Designing a nanobody against Arabidopsis OGG1

The target is OGG1 from Arabidopsis thaliana, an N-glycosylase/DNA lyase that removes oxidized guanine from DNA.

Target sequence: MKRPRPTSQPSISSTVKPPLSPPVTPILKQKLHRTGTPKWFPLKLTHTELTLPLTFPTGQTFRWKKTGAIQYSGTIGPHLVSLRQRPGDDAVSYCVHCSTSPKSAELALLDFLNAEISLAELWSDFSKKDPRFGELARHLRGARVLRQDPLECLIQFLCSSNNNIARITKMVDFVSSLGLHLGDIDGFEFHQFPSLDRLSRVSEEEFRKAGFGYRAKYITGTVNALQAKPGGGNEWLLSLRKVELQEAVAALCTLPGVGPKVAACIALFSLDQHSAIPVDTHVWQIATNYLLPDLAGAKLTPKLHGRVAEAFVSKYGEYAGWAQTLLFIAELPAQKTLLQSFSQPINKLDESAEVNETSCDTLKP

Starting nanobody (VHH): QVQLVESGGGLVQPGGSLRLSCAASGFTFSSYDMTWVRQAPGKGPEWIATIGTAGDTMRDDSTKGRFTISRDNAKNTLYLQMTSLKPEDTALYYCAKEGYYDSADYEPFDYRGPGTQVTVSS

Predicted structure:
Amino acid sequence: MKRPRPTSQPSISSTVKPPLSPPVTPILKQKLHRTGTPKWFPLKLTHTELTLPLTFPTGQTFRWKKTGAIQYSGTIGPHLVSLRQRPGDDAVSYCVHCSTSPKSAELALLDFLNAEISLAELWSDFSKKDPRFGELARHLRGARVLRQDPLECLIQFLCSSNNNIARITKMVDFVSSLGLHLGDIDGFEFHQFPSLDRLSRVSEEEFRKAGFGYRAKYITGTVNALQAKPGGGNEWLLSLRKVELQEAVAALCTLPGVGPKVAACIALFSLDQHSAIPVDTHVWQIATNYLLPDLAGAKLTPKLHGRVAEAFVSKYGEYAGWAQTLLFIAELPAQKTLLQSFSQPINKLDESAEVNETSCDTLKP
Amino acid sequence: QVQLVESGGGLVQPGGSLRLSCAASGFTFSSYDMTWVRQAPGKGPEWIATIGTAGDTMRDDSTKGRFTISRDNAKNTLYLQMTSLKPEDTALYYCAKEGYYDSADYEPFDYRGPGTQVTVSS
Repeated sequence: MKRPRPTSQPSISSTVKPPLSPPVTPILKQKLHRTGTPKWFPLKLTHTELTLPLTFPTGQTFRWKKTGAIQYSGTIGPHLVSLRQRPGDDAVSYCVHCSTSPKSAELALLDFLNAEISLAELWSDFSKKDPRFGELARHLRGARVLRQDPLECLIQFLCSSNNNIARITKMVDFVSSLGLHLGDIDGFEFHQFPSLDRLSRVSEEEFRKAGFGYRAKYITGTVNALQAKPGGGNEWLLSLRKVELQEAVAALCTLPGVGPKVAACIALFSLDQHSAIPVDTHVWQIATNYLLPDLAGAKLTPKLHGRVAEAFVSKYGEYAGWAQTLLFIAELPAQKTLLQSFSQPINKLDESAEVNETSCDTLKP
Repeated sequence: QVQLVESGGGLVQPGGSLRLSCAASGFTFSSYDMTWVRQAPGKGPEWIATIGTAGDTMRDDSTKGRFTISRDNAKNTLYLQMTSLKPEDTALYYCAKEGYYDSADYEPFDYRGPGTQVTVSS
């Protein structure tokens, strides 16, 4: 597959003797700094505010890799960082492998982690509203909702429709390879996510040959639609952080391949829409078990998607998407086995079977 | 009506080979990506490989080099050639049709067949 290679010295655009069009200058002035022997620093987040296995391999991102027994690595813009959480340590540690500066990498990391939002305060509030949530939260501390770049989140979730996590991960790795290579850790390649302009140079046929199937049309169509946005597609996506959830979802659903579930994922994980509820069959089972028992046994329909979202918001308030995320994580096989040691069992076993719920293909329809 | 029927499973010794087939009907086979999935007892479904309409493939790393997905659009048939079989390959193997979603038409998950059992033991 083609992978863009940064040049050590960009080609200077030549001046056309008759000036037919202005030259394009793709040269970035800011230089990346790579660290050969990275140092570890404490992050100002305790284990009750951030637990790496409850945050990263849970289906909200496909660009972070487990790069050690207690270590996860990924990119945030131009920054390549690792996080680790040693047994007995209260705080998470981080190191920077590549960045524009160590200070900007730390700030980007804290922003990405939504670090200004206190999980302890949210979970205290949720527990008052639902004692069952309180019991789960005692055992599943530090399940954070990430604040991802909107373009990056959008493309990842376009890959997720009717798909499984292993295939989604390979597709997202291909898209990532279109961006600037930042380094290798534990045998994984890490890239800055490609720009909208770079994505526009990949044809539908190229995506199909890379194994994207019908999603190739959605990606190229969405890239084209974003490039046509006045003021630019990245700015258009960022502006959705400033509007009400209903408006953000409606705007996202104008994009090829974006339905209500994908729009809610993008809204929750990248647009500060903390009440967004990505409803799929797994979340439906959670909802009928916890919030809407009168609908148990009914089939999920488009009308009932809205009722599920309303039920979560009515129960948990403004941050209902964070509550739903914990309830979803509690149904994953690894956490479900651990939680069965409690006196209050987790409901709904067959539709939420660990096999389907740990696979991104059931999370994405 | 979409139908997918797998065949070719059976009992085989470690190191052996099998070729699975999936006969498709009820849709334009050549217009859809097709997928093989397996499920061992007590485990979740495991994606093996997907083949696109142009013959392009994507495969899981765990069976890379041992399993090959292919299709014959003239016969509406999907294949999985398995070699160097190991006891851990014992599972129910089934094929699935990839769906097409638009934002207004919410198809449930792609159709899959009932599967064919592969058992690898001496």

The target site combines helical residues, including the basic R167, K170 and R215, with loops around N162, G213, D280 and L300. Numbering is sequential along each chain, without an antibody scheme, and every change is in the binder. All structures and binding outcomes here are computational predictions, not measurements. Each variant is compared with the reference, the best design so far.

1. Q: D33 in CDR1 forms a salt bridge with target R167. After D33E, is the binder predicted to bind more or less avidly? A: More avidly, it seems, and this becomes the reference. E33 bridges both target R167 and R215 and lies against Y214, while binder E98 loses its bridge to R215. The extra methylene probably lets one carboxylate reach both arginines.

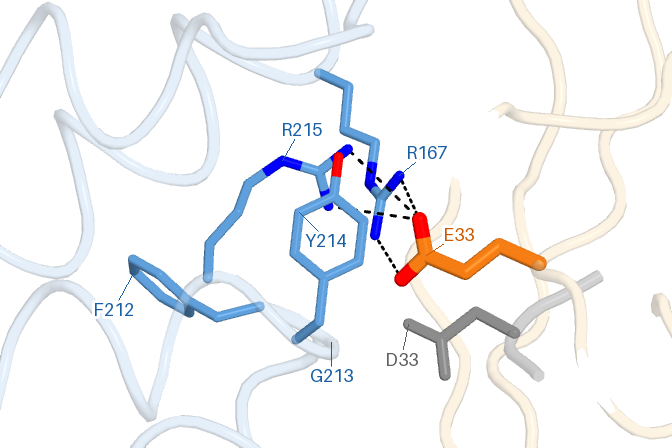
D33E near target R167, Y214 and R215, with the old side chain gray, the new orange and target residues blue. Throughout, dashed lines are the polar contacts of just the one model drawn; the discussion ignores those that don't recur across predictions.

2. Q: E33 holds both arginines, while S103 and A104 in CDR3 graze target Y218 and G259. Is E33D/S103Y/A104S affinity-enhancing, affinity-reducing or neutral? A: Neutral, by prediction, so the reference stays. D33 loses both salt bridges, while Y103 rests on target Y218, P256 and G257. The gain may offset the loss.

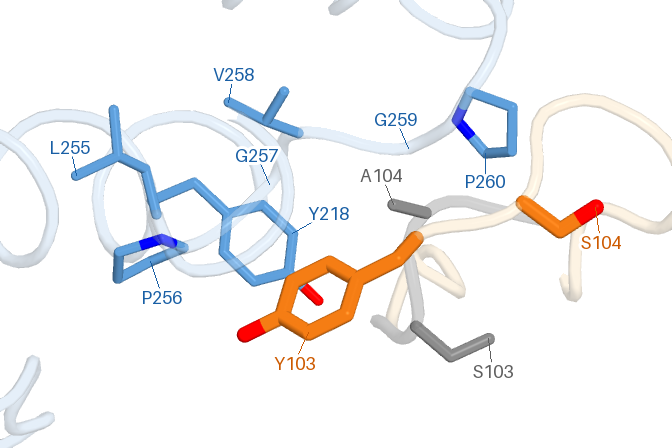
S103Y/A104S near target Y218, P256 and G257.

3. Q: E33 and A104 sit as before, and K97 in CDR3 has no steady partner. Does E33D/K97R/A104S strengthen binding? A: No, predicted binding gets weaker. No reliable pose emerges, so contacts cannot explain why.

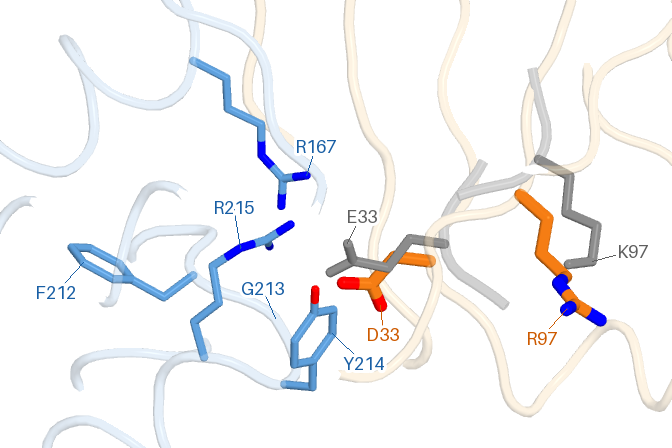
E33D/K97R with target R167 and R215.

4. Q: The backbone of G99 in CDR3 hydrogen-bonds to target N162. Does E33D/G99S/A104S improve recognition? A: No, modelled recognition probably worsens. S99 bonds to N162 in a shifted pose, but D33 trades its salt bridges for a hydrogen bond to target G213, plausibly a poor exchange.

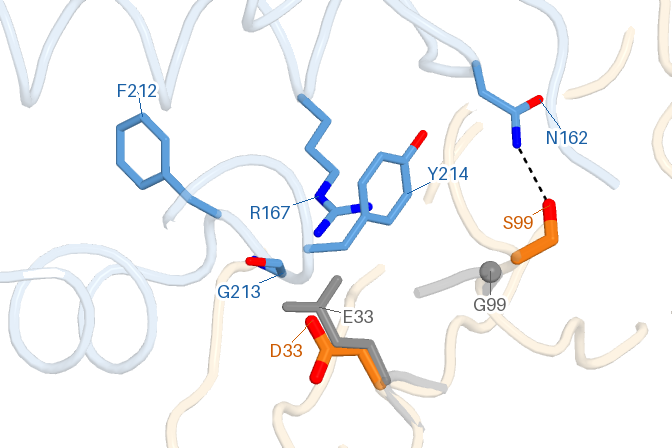
E33D/G99S near target N162 and G213, with the old binder laid onto the new pose.

5. Q: S103 only brushes target Y218. The claim is that E33D/S103T/A104S binds better than the reference. Agree or disagree? A: Disagree; it is predicted to bind worse. Its placement is too uncertain to interpret, although the shorter acid at 33 is a recurring suspect.

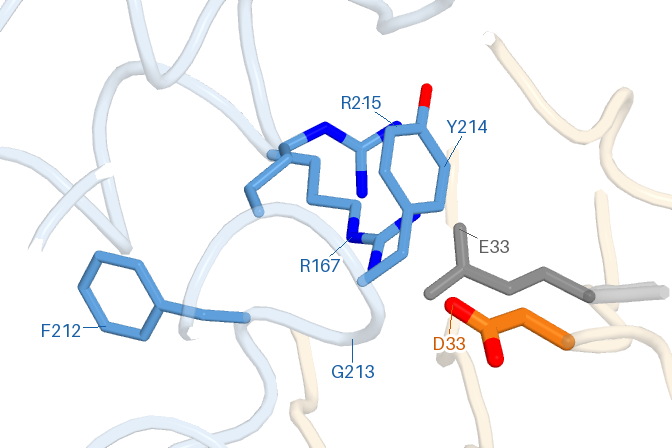
E33D near target R167 and R215.

6. Q: In CDR3, Y101 contacts target S161, N162, Y214 and Y218, while A104 and F109 skim G259 and K364. After Y101S/A104S/F109W, is binding more or less avid? A: More avid in the model, making this the reference. S101 keeps target Y214, W109 leans on N164, and binder E107 gains a hydrogen bond to target T281. Redistributing bulk may help the loop settle, but no single change can take the credit.

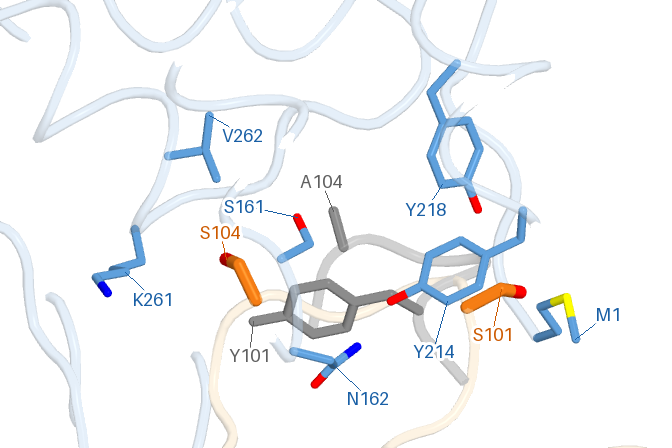
Y101S/A104S near target N162, Y214 and K261.

7. Q: E98 in CDR3 lightly touches target N162, and W109 rests on N164. How should E98Q/W109F be classified? A: Neutral for predicted affinity, and it is set aside. Q98 hydrogen-bonds to the target N162 backbone, but F109 leaves N164 and binder E107 releases target T281. These effects may cancel.

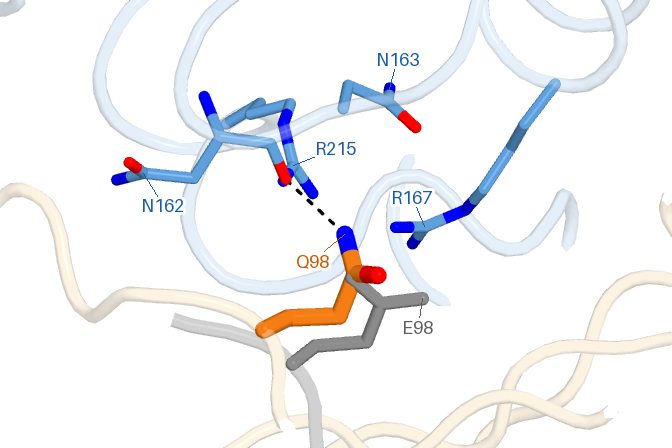
E98Q near target N162 and N163.

8. Q: S103 now grazes target N162, with W109 still on N164. Does S103W/W109F strengthen binding? A: No, computed binding gets weaker. W103 spreads across target S161, Y214, Y218 and G257, and F109 retains N164 as the pose shifts. These contacts do not explain the decline.

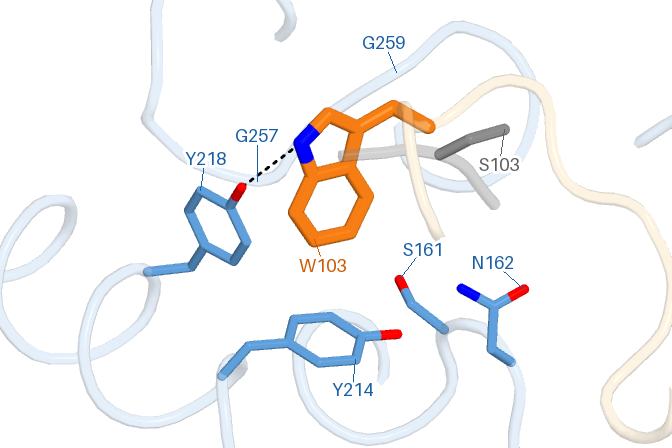
S103W near target S161, Y214, Y218 and G257.

9. Q: R59 in CDR2 just reaches target K170, as S103 does N162. Does R59Y/S103F improve recognition? A: No, predicted recognition worsens greatly. Y59 still only brushes K170, while F103 meets target K261, D280 and L300. Binder W47 and E107 lose their packing against target N164 and T281, so accommodating the ring may disturb other contacts.

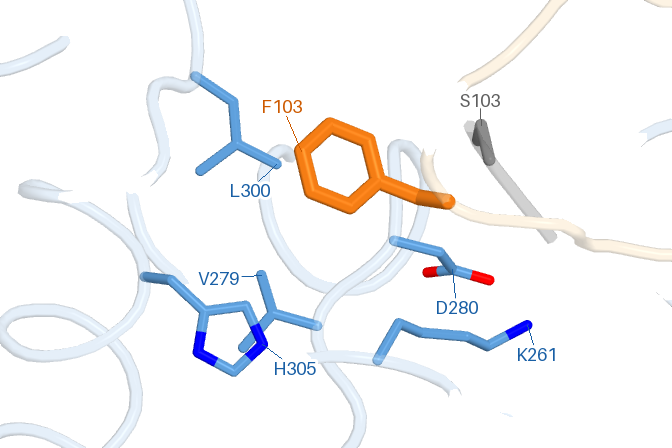
S103F near target K261, D280 and L300, with the old binder laid onto the new pose.

10. Q: G99 lies at the fringe of target N162 and Y214. The claim is that G99S makes a better binder. Agree or disagree? A: Disagree; it is expected to bind worse. The S99 backbone bonds to N162, but the pose moves and binder E107 loses its hydrogen bond to target T281. The loop may need glycine's small size or flexibility.

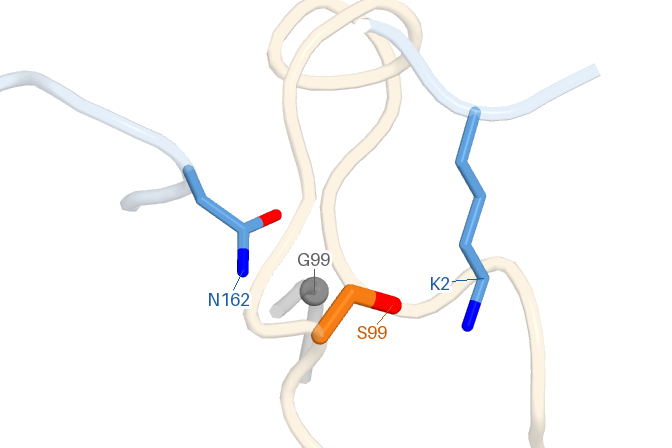
G99S near target K2 and N162.

11. Q: E98 and S104 make glancing contact with target N162 and K261. After E98Q/S104G, is binding more or less avid? A: More avid, the prediction suggests, and both changes are kept. Q98 bonds to the target N162 backbone, G104 skims K261 and V262, and binder D56 bonds to the backbone of target G213. The amide can donate a hydrogen bond where a carboxylate cannot, and glycine may relax the loop.

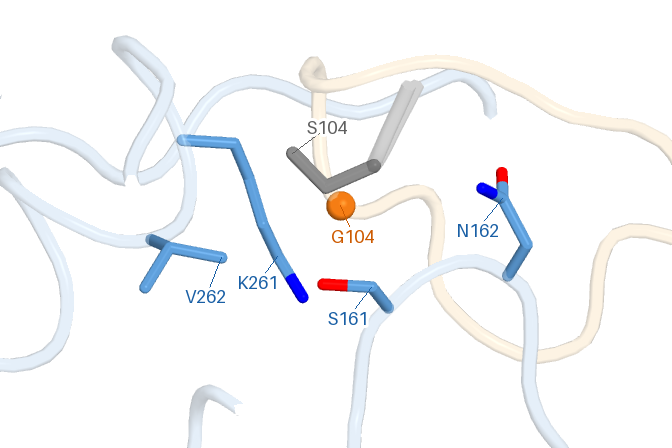
S104G near target K261 and V262.

12. Q: Framework K64 has no steady target contact. Is K64E affinity-enhancing, affinity-reducing or neutral? A: Neutral, as computed, so K64 stays. In a shifted pose, E64 merely brushes target K2, probably too little to matter.

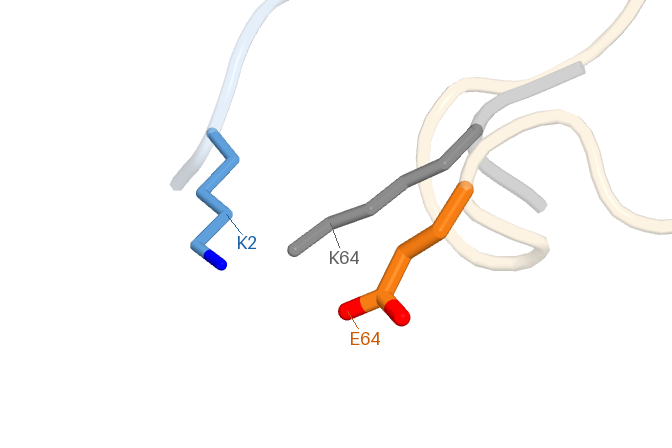
K64E near target K2.

13. Q: The R59 backbone now hydrogen-bonds to target K170, while in CDR3 D102 bonds to Y218 and S103 grazes K261. Does R59Y/D102E/S103F strengthen binding? A: Yes, predicted binding strengthens, giving a new reference. Y59 and E102 make only faint contacts, but F103 nestles against target D280, L300, T301, P302 and H305. The backbone of binder D105 also bonds to target N162 and N163. R59Y/S103F fared badly in variant 9, so D102E or the inherited Q98 and G104 may let the loop accommodate the ring.

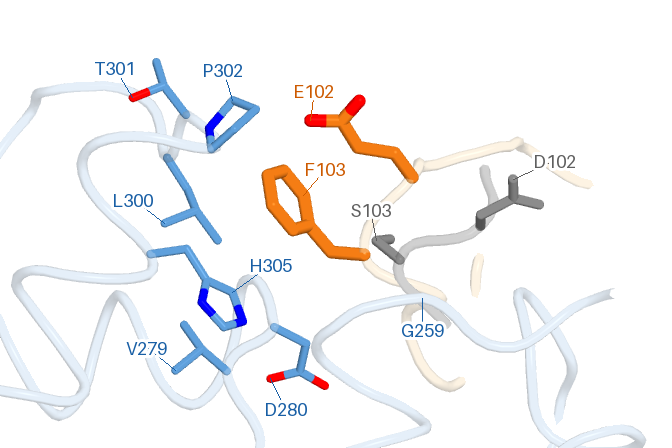
D102E/S103F near target D280, L300, P302 and H305.

14. Q: Framework T63 and CDR3 K97 lack steady partners, while Y100 and W109 rest on target Y214 and N164. Does T63V/K97R/Y100Q/W109F improve recognition? A: Yes, modelled recognition improves slightly, and all four carry forward. V63 and R97 remain unengaged, Q100 skims target N162, and F109 is joined on N164 by binder P108. The smaller ring may allow a closer fit, though its effect is not isolated.

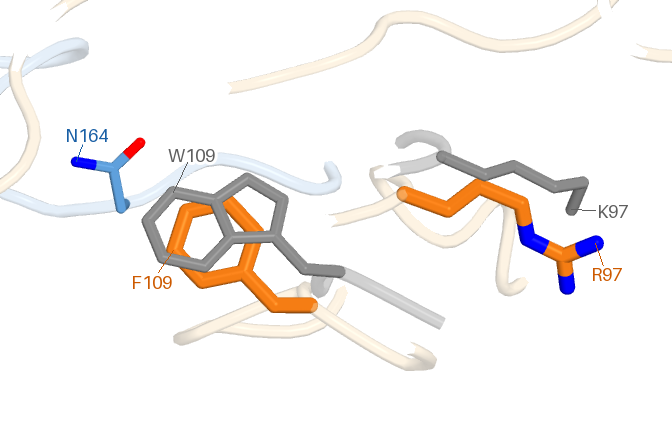
K97R/W109F with target N164.

15. Q: G99 and Q100 both brush target N162. The claim is that G99A/Q100H binds better. Agree or disagree? A: Disagree; predicted binding is slightly worse. H100 meets target Y214 and A99 still brushes N162, but binder P108 comes away from target N164. Losing glycine may again constrain the loop.

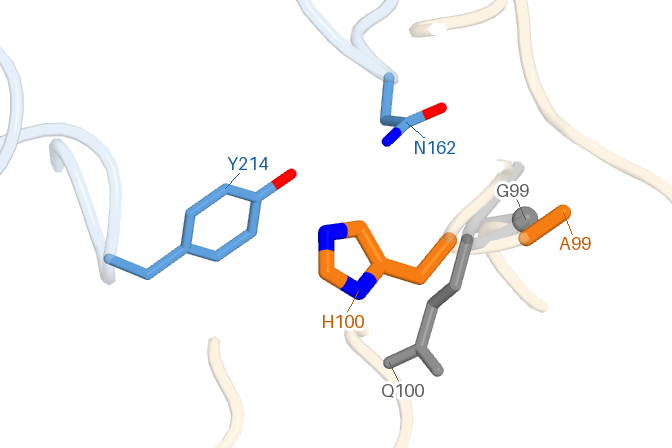
G99A/Q100H near target N162 and Y214.

16. Q: V63 has no steady contact, while Y106 in CDR3 lies against target F328 and bonds through its backbone to D280 and H282. After V63T/Y106F, is binding more or less avid? A: Apparently neither; computed binding looks unchanged, and the reference stands. T63 is unengaged, while F106 keeps those contacts and adds target G59, F62, I165 and I168. The hydroxyl seems dispensable in these largely nonpolar surroundings.

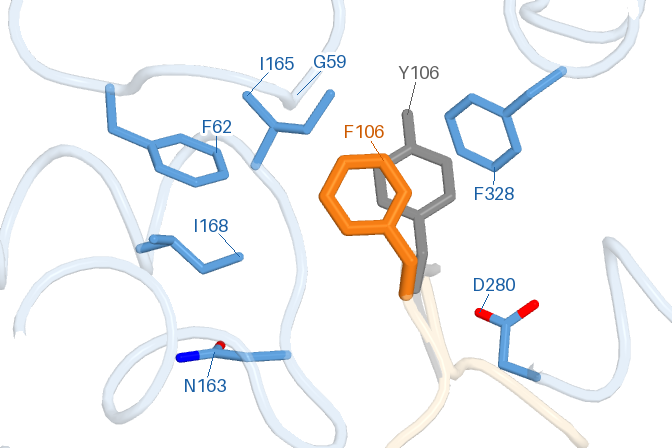
Y106F near target F62, I165, I168 and F328.

17. Q: G52 in CDR2, framework K64 and Y111 in CDR3 all lack steady target contacts. How should G52S/K64E/Y111V be classified? A: Slightly affinity-enhancing, by prediction, and it is kept. S52 grazes target G213, V111 stays unengaged, and E64 forms a salt bridge with target K170. That bridge was absent in variant 12, so any benefit from E64 probably depends on the pose or accompanying changes.

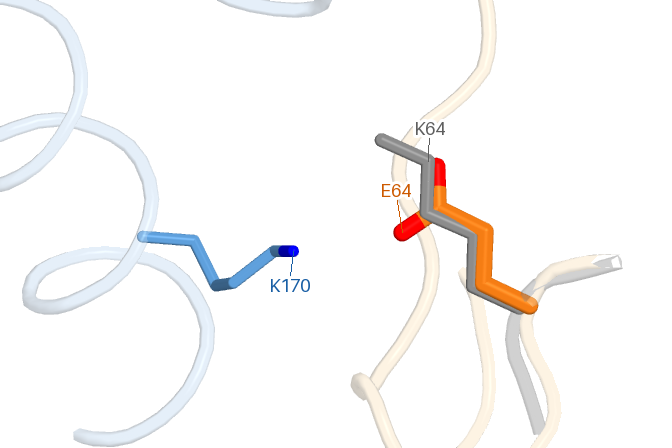
K64E near target K170.

Variant 17 is the best design overall, predicted to bind far better than the start, with a confidently modelled interface.

Final sequence: QVQLVESGGGLVQPGGSLRLSCAASGFTFSSYEMTWVRQAPGKGPEWIATISTAGDTMYDDSVEGRFTISRDNAKNTLYLQMTSLKPEDTALYYCARQGQSEFGDYEPFDVRGPGTQVTVSS

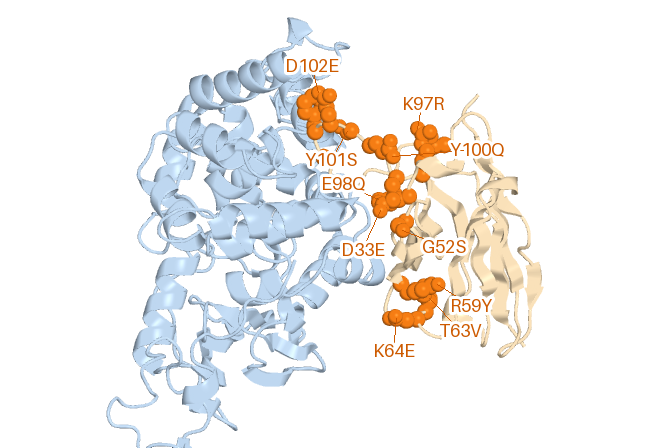
The final complex, with the target pale blue, the binder pale orange and side chains that differ from the start as orange spheres.

What does this target want from a binder? The predictions favor acids facing its basic residues: glutamate at binder position 33 to span target R167 and R215, and D61 and E64 beside target K170. Binder W47 and M58 supply bulky, largely nonpolar packing nearby.

In CDR3, they favor an amide at 98, glycines at 99 and 104, and a backbone that can hydrogen-bond to target N162 and N163. Aromatic rings complete the fit: F103 against target L300 and P302, tyrosine or phenylalanine at 106 against I165 and F328, and F109 against N164.

They argue against shortening E33, adding a side chain at 99, or putting a large ring at 103 without regard to the surrounding loop. Added contacts alone are no assurance of stronger predicted binding.